# Substitutions in a minibinder against Immunity protein 70

A loop aspartate, flanked by backbone groups available for hydrogen bonding, marked the site examined on Immunity protein 70 from Actinomycetes. Beside it lay a hydrophobic patch of methionine, phenylalanine and valine side chains. All structures and effects described here came from computational prediction, and none was confirmed by experiment.

Target sequence: MGLMLFPGDGDVTSPDVSWSYTSFHMFREWLADVEGFTLAEMNGFGGDRAWSSISTTLTPLLDHPDDDGSLTTTQCAVMLPRLEAIIDQFHPEDSDPVLQRRVDDTRQLVTVMKYCLDKGAELLFG

Starting binder, 93 residues: DEAMYIMRWVYRELEAMRGPLSRRQIELVVALVSRFVDIGRREGLLDRENMEDLVDAIAELLRRGELRSVETARRSGEEVAEIVKERHDARHR

This is the structural model for those sequences.
């Protein structure tokens, strides 16, 4: 059944975004590459590089368990501008289906995070 | 919130199979699934194969118009849990 990120608002119909655990790992690897670092080098991913050495607003998503926990509305608000900039960086007409999937996933994540802000709900990992 | 995750997963599967549910149908499905999850947590039934059986059972109940009250939906959740447990035990003997 895999990972789902969903609002903690108690509404089964609210937006969500989901991946297999493998696909979520690949999505986070892609985000790290976009941000200029290699996820596998980081603490928690088998490396020894400290997260304090990384300059990104996406740390709350990247330095996070993939099977439990949440992001606060403040964390979502901090991340949103960068996620939106990443979406704008890649053109929707690209013929690369892997890149298209990464951008589509980012777009859906932005939709869910905006919903969380509008409702005052945390974003849950389930 | 394993229960909420499962409810959303079931809702998305039903939506894919038959299109959007009405607000009332959602209420009834939530009541059914909540009861199923309570039992399934204790009986070890919350795996993918059993969850697929749950979705199929709910789709059939909706098609036959048999979910008409919260009380009926909860009872159906118990009955489906019994059926799913029997199938689960047969696979694992």
């Amino acid at each position: 059944m895999g990972l789902m990120l969903f609002p903690g608002d108690g509404d089964v119909t609210s937006p969500d975004v989901s991946w297999s655990y493998t696909s979520f790992h690949m999505f986070r690897e892609w985000l790290a590459d976009v941000e200029g670092f290699t996820l596998a080098e980081m603490n928690g991913f088998g490396g020894d590089r400290a997260w304090s050495s990384i300059s990104t607003t996406l740390t709350p998503l990247l330095d996070h368990p993939d099977d439990d926990g949440s992001l606060t509305t403040t964390q979502c608000a901090v991340m949103l501008p960068r996620l939106e900039a990443i979406i704008d960086q890649f053109h929707p007409e690209d013929s690369d289906p892997v890149l298209q999937r990464r951008v589509d996933d980012t777009r859906q994540l932005v939709t869910v995070m905006k919903y969380c802000l509008d409702k005052g709900a945390e974003l849950l990992f389930g | 919130d394993e229960a909420m995750y499962i409810m959303r997963w079931v809702y998305r599967e039903l939506e894919a199979m038959r299109g959007p549910l009405s607000r009332r149908q959602i209420e009834l499905v939530v009541a059914l699934v909540s009861r199923f999850v309570d039992i399934g947590r204790r009986e070890g039934l919350l795996d993918r194969e059993n969850m697929e059986d749950l979705v199929d059972a709910i789709a059939e109940l909706l098609r036959r118009g048999e979910l008409r009250s919260v009380e009926t939906a909860r009872r159906s959740g118990e009955e489906v849990a019994e059926i799913v447990k029997e199938r689960h035990d047969a696979r694992h003997r």

The helical binder met the target mainly through its first helix. Binder Met4, Tyr5 and Trp9 covered the patch formed by target Met1, Met4, Phe6 and Val12, while binder Arg8, Tyr11 and Arg12 faced the target loop from Gly10 to Asp16. Each mutant was made from the best design so far, the incumbent, and compared with it.

(1) R8I was predicted to destabilize the complex severely. Binder Arg8 had lain against target Met4, Phe6 and Val12, formed a salt bridge with Asp16, and hydrogen-bonded to the Ser14 side chain and the backbone of Asp11, Ser14 and Pro15. Isoleucine offers neither charge nor side-chain donors, which probably explains why no reliable pose emerged.

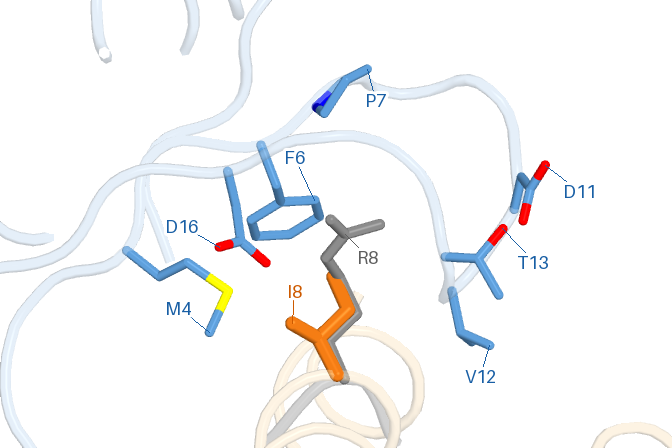
R8I laid onto the incumbent's pose, with the old side chain gray, the new one orange, and target residues including Met4, Phe6, Val12 and Asp16 blue. Each close-up shows one of several predicted models, with close polar atoms joined by dashes; the text follows the consensus of the predictions, so the two can differ.

(2) R12W came out far behind in the prediction. One helical turn beyond position 8, binder Arg12 had also paired with target Asp16 and had hydrogen-bonded to the Ser14 backbone. The mutant could not be placed with confidence, suggesting that a bulky neutral ring was no replacement for the charged group.

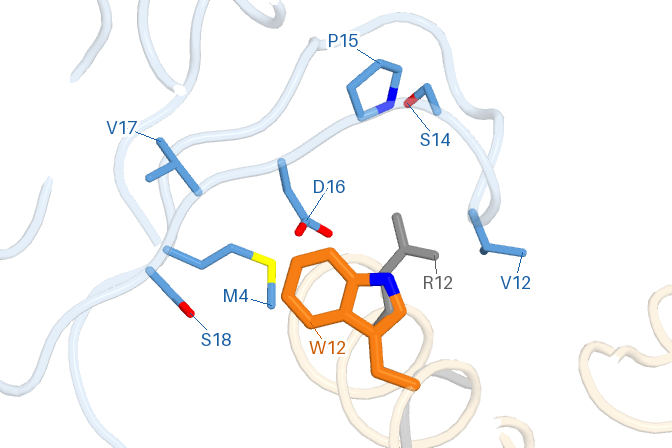
R12W laid onto the incumbent's pose near target Ser14, Pro15 and Asp16.

(3) With R8H, the modelled interface deteriorated sharply, and the binding geometry became uncertain. Histidine can form hydrogen bonds, but it is shorter than arginine and mostly neutral. It presumably could not span the hydrophobic patch and still pair with target Asp16.

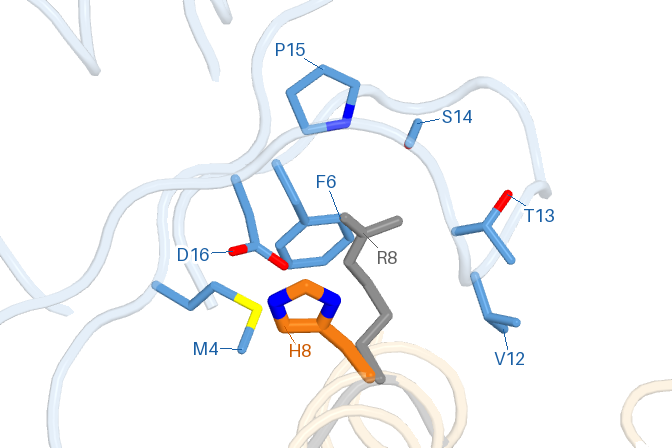
R8H superimposed on the incumbent's pose beside target Phe6, Val12, Ser14 and Asp16.

(4) The R12L mutant was expected to be a much weaker binder and had no dependable pose. Leucine suits a helix well, so the likelier cause was the loss of arginine's polar contacts with target Ser14 and Asp16.

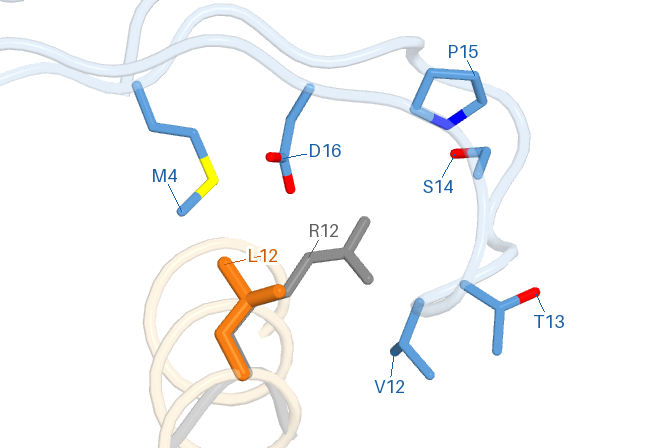
R12L set in the incumbent's pose alongside target Thr13, Ser14 and Asp16.

(5) R8K came out ahead in the prediction and was carried forward. Lysine kept the packing against target Met4, Phe6 and Val12, the Asp16 salt bridge and the hydrogen bonds to Ser14. It engaged the backbone of Val12 in place of Asp11 and Pro15, and binder Tyr11 gained contact with target Val12. Its flexible chain and smaller charged tip may have fitted the loop more closely.

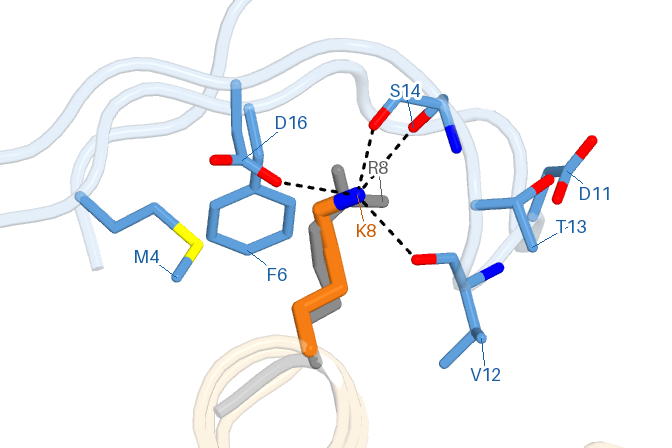
R8K among target Met4, Phe6, Val12, Ser14 and Asp16.

(6) Y5D was predicted to destabilize the complex greatly. In the incumbent, binder Tyr5 rested on target Met1, Met4, Phe6 and Gly126 and hydrogen-bonded to the Gly2 backbone. No convincing pose was found with aspartate, whose short, charged side chain was probably ill suited to this largely nonpolar surface.

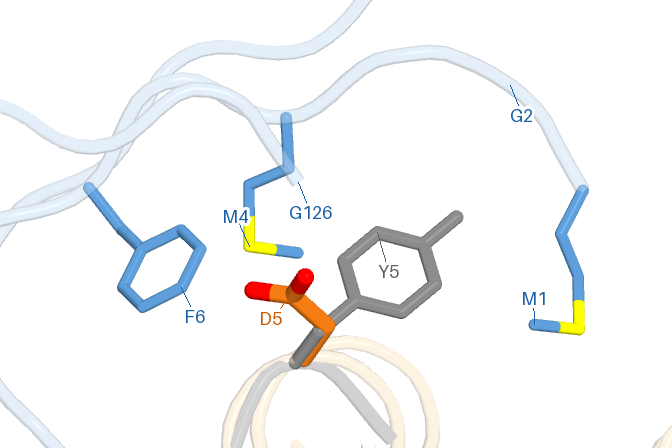
Y5D laid onto the incumbent's pose with target Met1, Gly2, Met4, Phe6 and Gly126.

(7) K8V fell far behind in the prediction, leaving the binder's placement unresolved. Valine is hydrophobic, like the stem of lysine, but has neither the reach nor the charged tip that had engaged target Ser14 and Asp16. As with isoleucine, nonpolar character alone appeared insufficient.

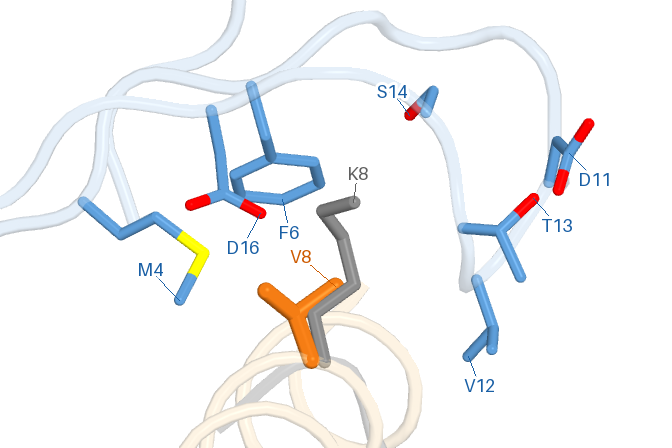
K8V superimposed on the incumbent's pose near target Met4, Phe6, Val12 and Asp16.

(8) The Y5M mutant was expected to be a weaker binder. Methionine still touched target Met1, Met4, Phe6 and Gly126, but the hydrogen bond to the Gly2 backbone was gone. The penalty was milder than with aspartate, suggesting that nonpolar packing preserved the pose while tyrosine's hydroxyl or ring contributed something further.

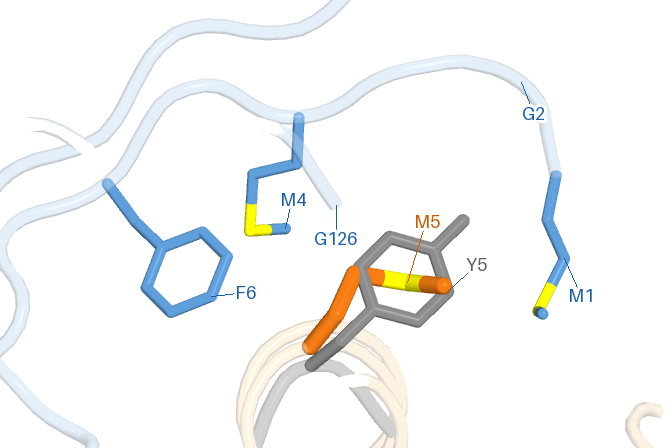
Y5M beside target Met1, Gly2, Met4, Phe6 and Gly126.

(9) E82R left the modelled interface essentially unchanged and was not retained. Binder position 82 lay on the fourth helix, where neither glutamate nor arginine made lasting contact with the target. That separation probably explains why even a charge reversal mattered so little.

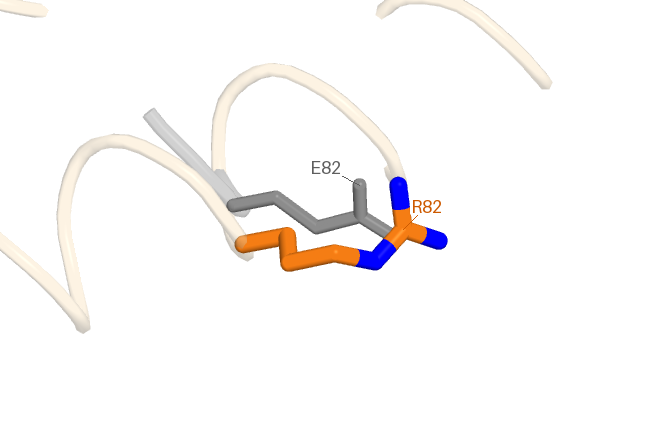
E82R, with no target residue close enough to be drawn.

(10) With R12E, the modelled interface deteriorated severely, and no trustworthy pose remained. The substitution put a negative charge where arginine had paired with target Asp16, plausibly turning attraction into repulsion. Neutral replacements had also fared very poorly, however, so losing the positive charge may have been enough.

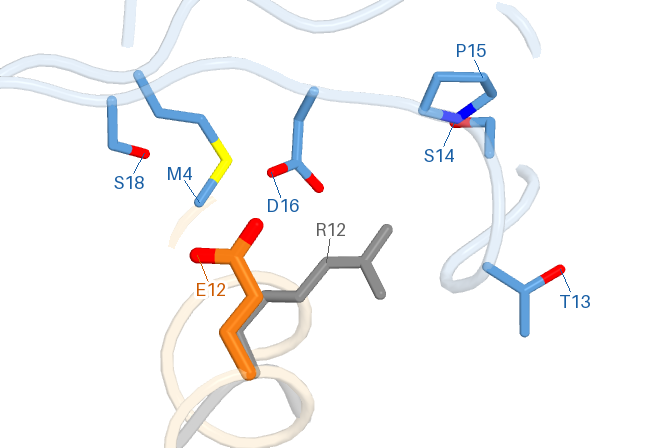
R12E set in the incumbent's pose near target Ser14, Asp16 and Ser18.

(11) D1Y came out about level in the prediction, and the incumbent stood. Binder Asp1, in the loop preceding the first helix, had only grazed target Phe6 and Leu124. Tyrosine settled against Leu124, but this added packing brought no evident benefit.

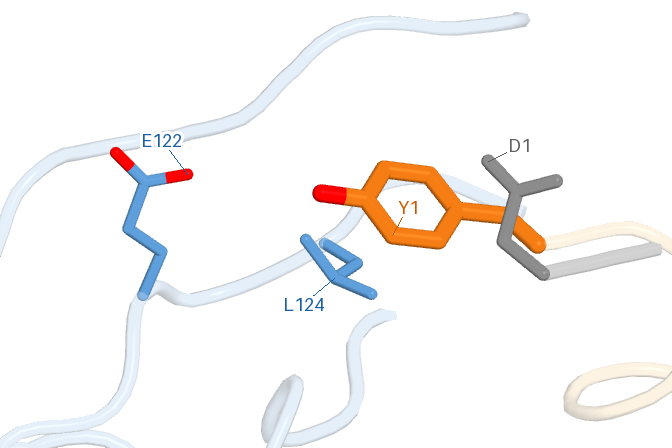
D1Y next to target Glu122 and Leu124.

(12) R12G was predicted to destabilize the complex heavily and yielded no well-defined pose. Glycine removed the side chain that had reached target Ser14 and Asp16, and it may also have loosened the helix. Since the smallest residue failed too, crowding alone was unlikely to explain the losses at this position.

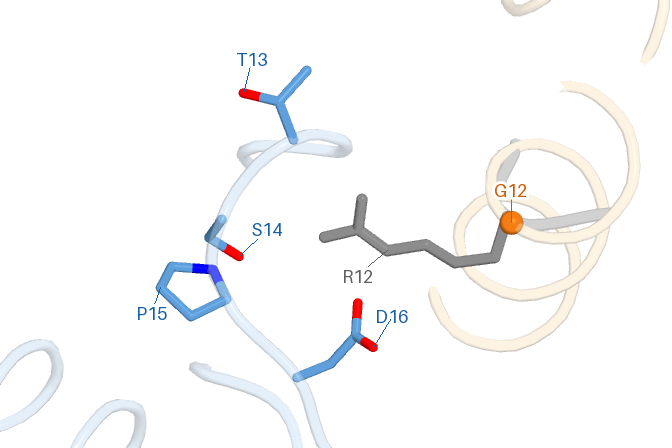
R12G laid onto the incumbent's pose beside target Thr13, Ser14, Pro15 and Asp16.

(13) The D1H mutant was expected to be a much stronger binder and became the incumbent, with R8K retained. Histidine lay against target Leu124 and hydrogen-bonded to the backbone of Phe125. Tyrosine had also removed the negative charge and reached Leu124, without benefit, so the gain seemed particular to histidine. Its compact ring or the new bond could have contributed, but this comparison did not separate them.

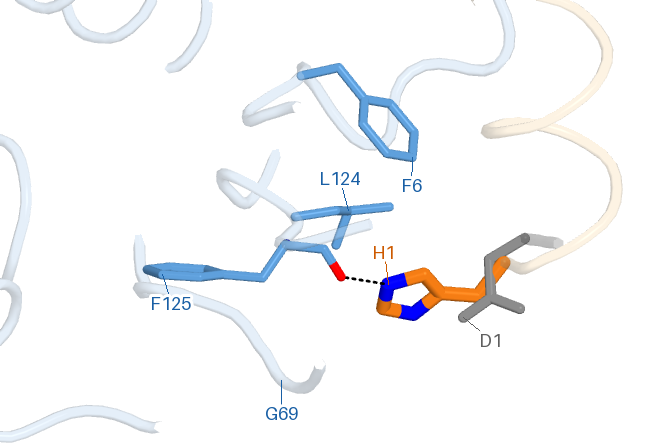
D1H with target Phe6, Leu124 and Phe125.

(14) K8L came out far behind in the prediction, with no credible pose. Leucine could in principle cover target Met4, Phe6 and Val12, but it could not reproduce lysine's salt bridge or hydrogen bonds. Even with binder His1 present, position 8 appeared to need a long, positively charged side chain.

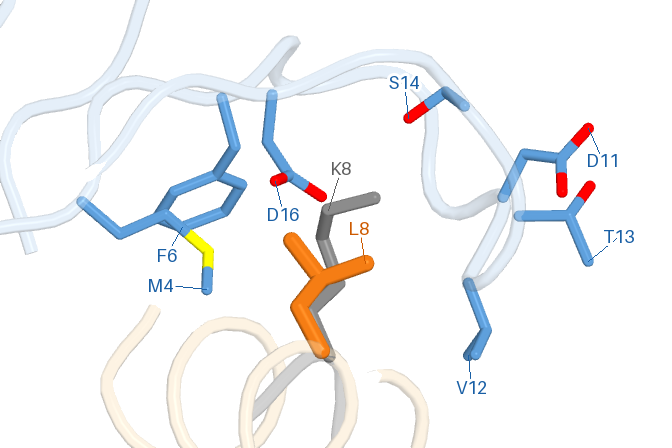
K8L superimposed on the incumbent's pose among target Met4, Phe6, Val12 and Asp16.

(15) Y11V made little difference to the modelled interface and was not kept. Binder Tyr11 had contacted target Val12 and Thr13, whereas valine reached only Val12. Binder Met7 and Val30 gained contact with target Val12, perhaps compensating. Binder His1 also lost its hydrogen bond to target Phe125, which cast doubt on that bond as the main source of histidine's advantage.

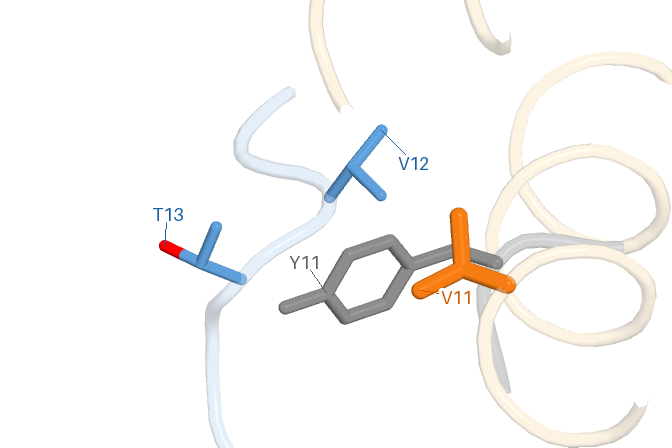
Y11V alongside target Val12 and Thr13.

(16) Y5M, now made in the incumbent carrying His1, was predicted to destabilize the complex greatly. Methionine again preserved the local packing and lost the hydrogen bond to target Gly2. This time binder Tyr11 also parted from target Val12, and binder Arg48 from target Met1. These wider losses may account for the larger penalty.

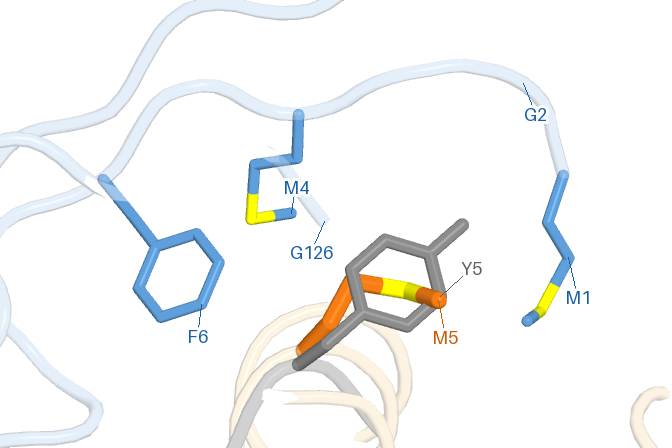
Y5M near target Met1, Gly2, Met4, Phe6 and Gly126.

(17) With I6Y, the modelled interface improved, and the substitution was carried forward. Binder Ile6, on the first helix, had made no persistent target contact, whereas the longer tyrosine reached target Met1. Aromatic rings pack well against methionine, a plausible source of the gain. Elsewhere, binder Val30 gained contact with target Val12, and binder His1 lost its hydrogen bond to target Phe125.

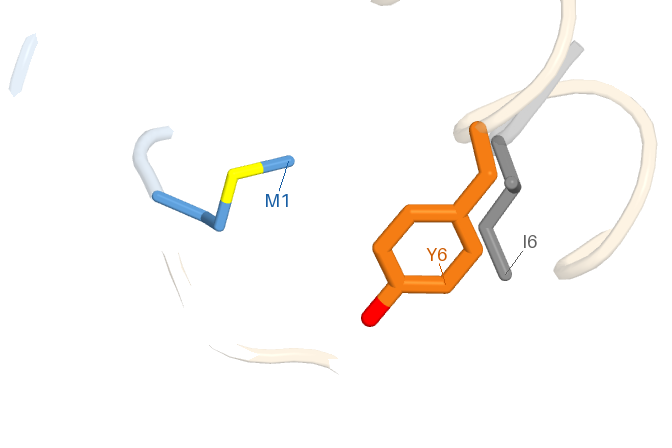
I6Y next to target Met1.

(18) The R12F mutant was expected to be a far weaker binder. In the incumbent, binder Arg12 paired with target Asp16 and hydrogen-bonded to the backbone of Thr13 and Ser14. Phenylalanine merely leaned on Thr13, apparently a poor exchange for those polar interactions.

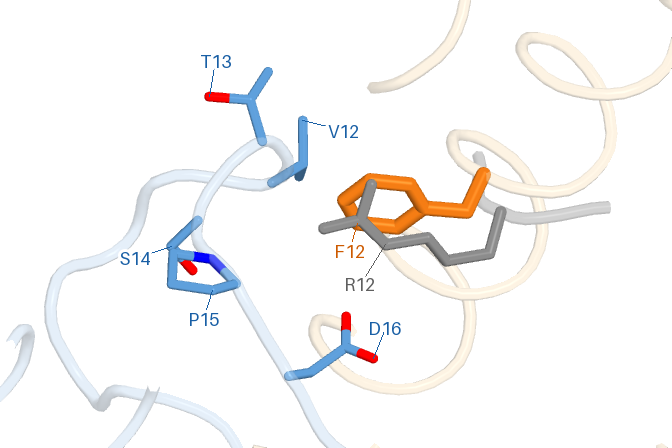
R12F beside target Thr13, Ser14 and Asp16.

The best design overall was D1H+I6Y+R8K. It came out far ahead of the starting binder in the prediction, and its interface was modelled with confidence.

Final sequence: HEAMYYMKWVYRELEAMRGPLSRRQIELVVALVSRFVDIGRREGLLDRENMEDLVDAIAELLRRGELRSVETARRSGEEVAEIVKERHDARHR

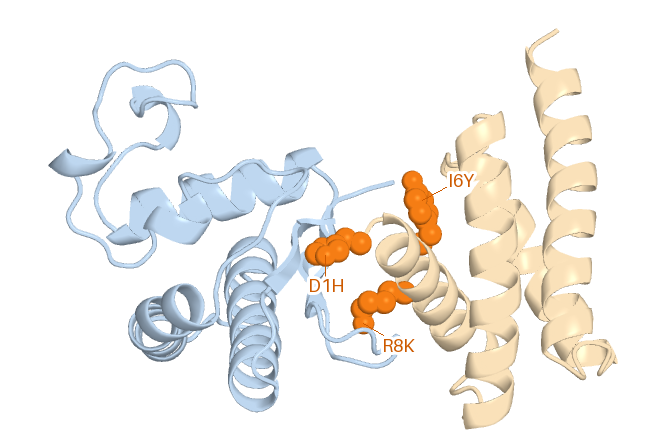
The whole final complex, with the target pale blue, the binder pale orange and the side chains from D1H+I6Y+R8K as orange spheres.

Taken together, the predictions favored long, positively charged side chains at binder positions 8 and 12, both pairing with target Asp16 and hydrogen-bonding to the adjacent loop backbone. Lysine was preferred to arginine at position 8, where its stem also covered target Met4, Phe6 and Val12. At position 12, no replacement approached arginine, although lysine was not tested there.

Around this charged core, the predictions favored rings: binder Tyr5 on the hydrophobic patch with a hydrogen bond to target Gly2, binder Tyr6 against target Met1, and binder His1 against target Leu124. Binder Met4, Trp9, Val30, Arg48 and Met51 added packing but were never varied, while position 11 tolerated valine and position 82 a reversed charge. The changes to avoid, by these predictions, were neutral residues at position 8, neutral or acidic residues at position 12, and the exchange of Tyr5 for an acidic or purely nonpolar side chain.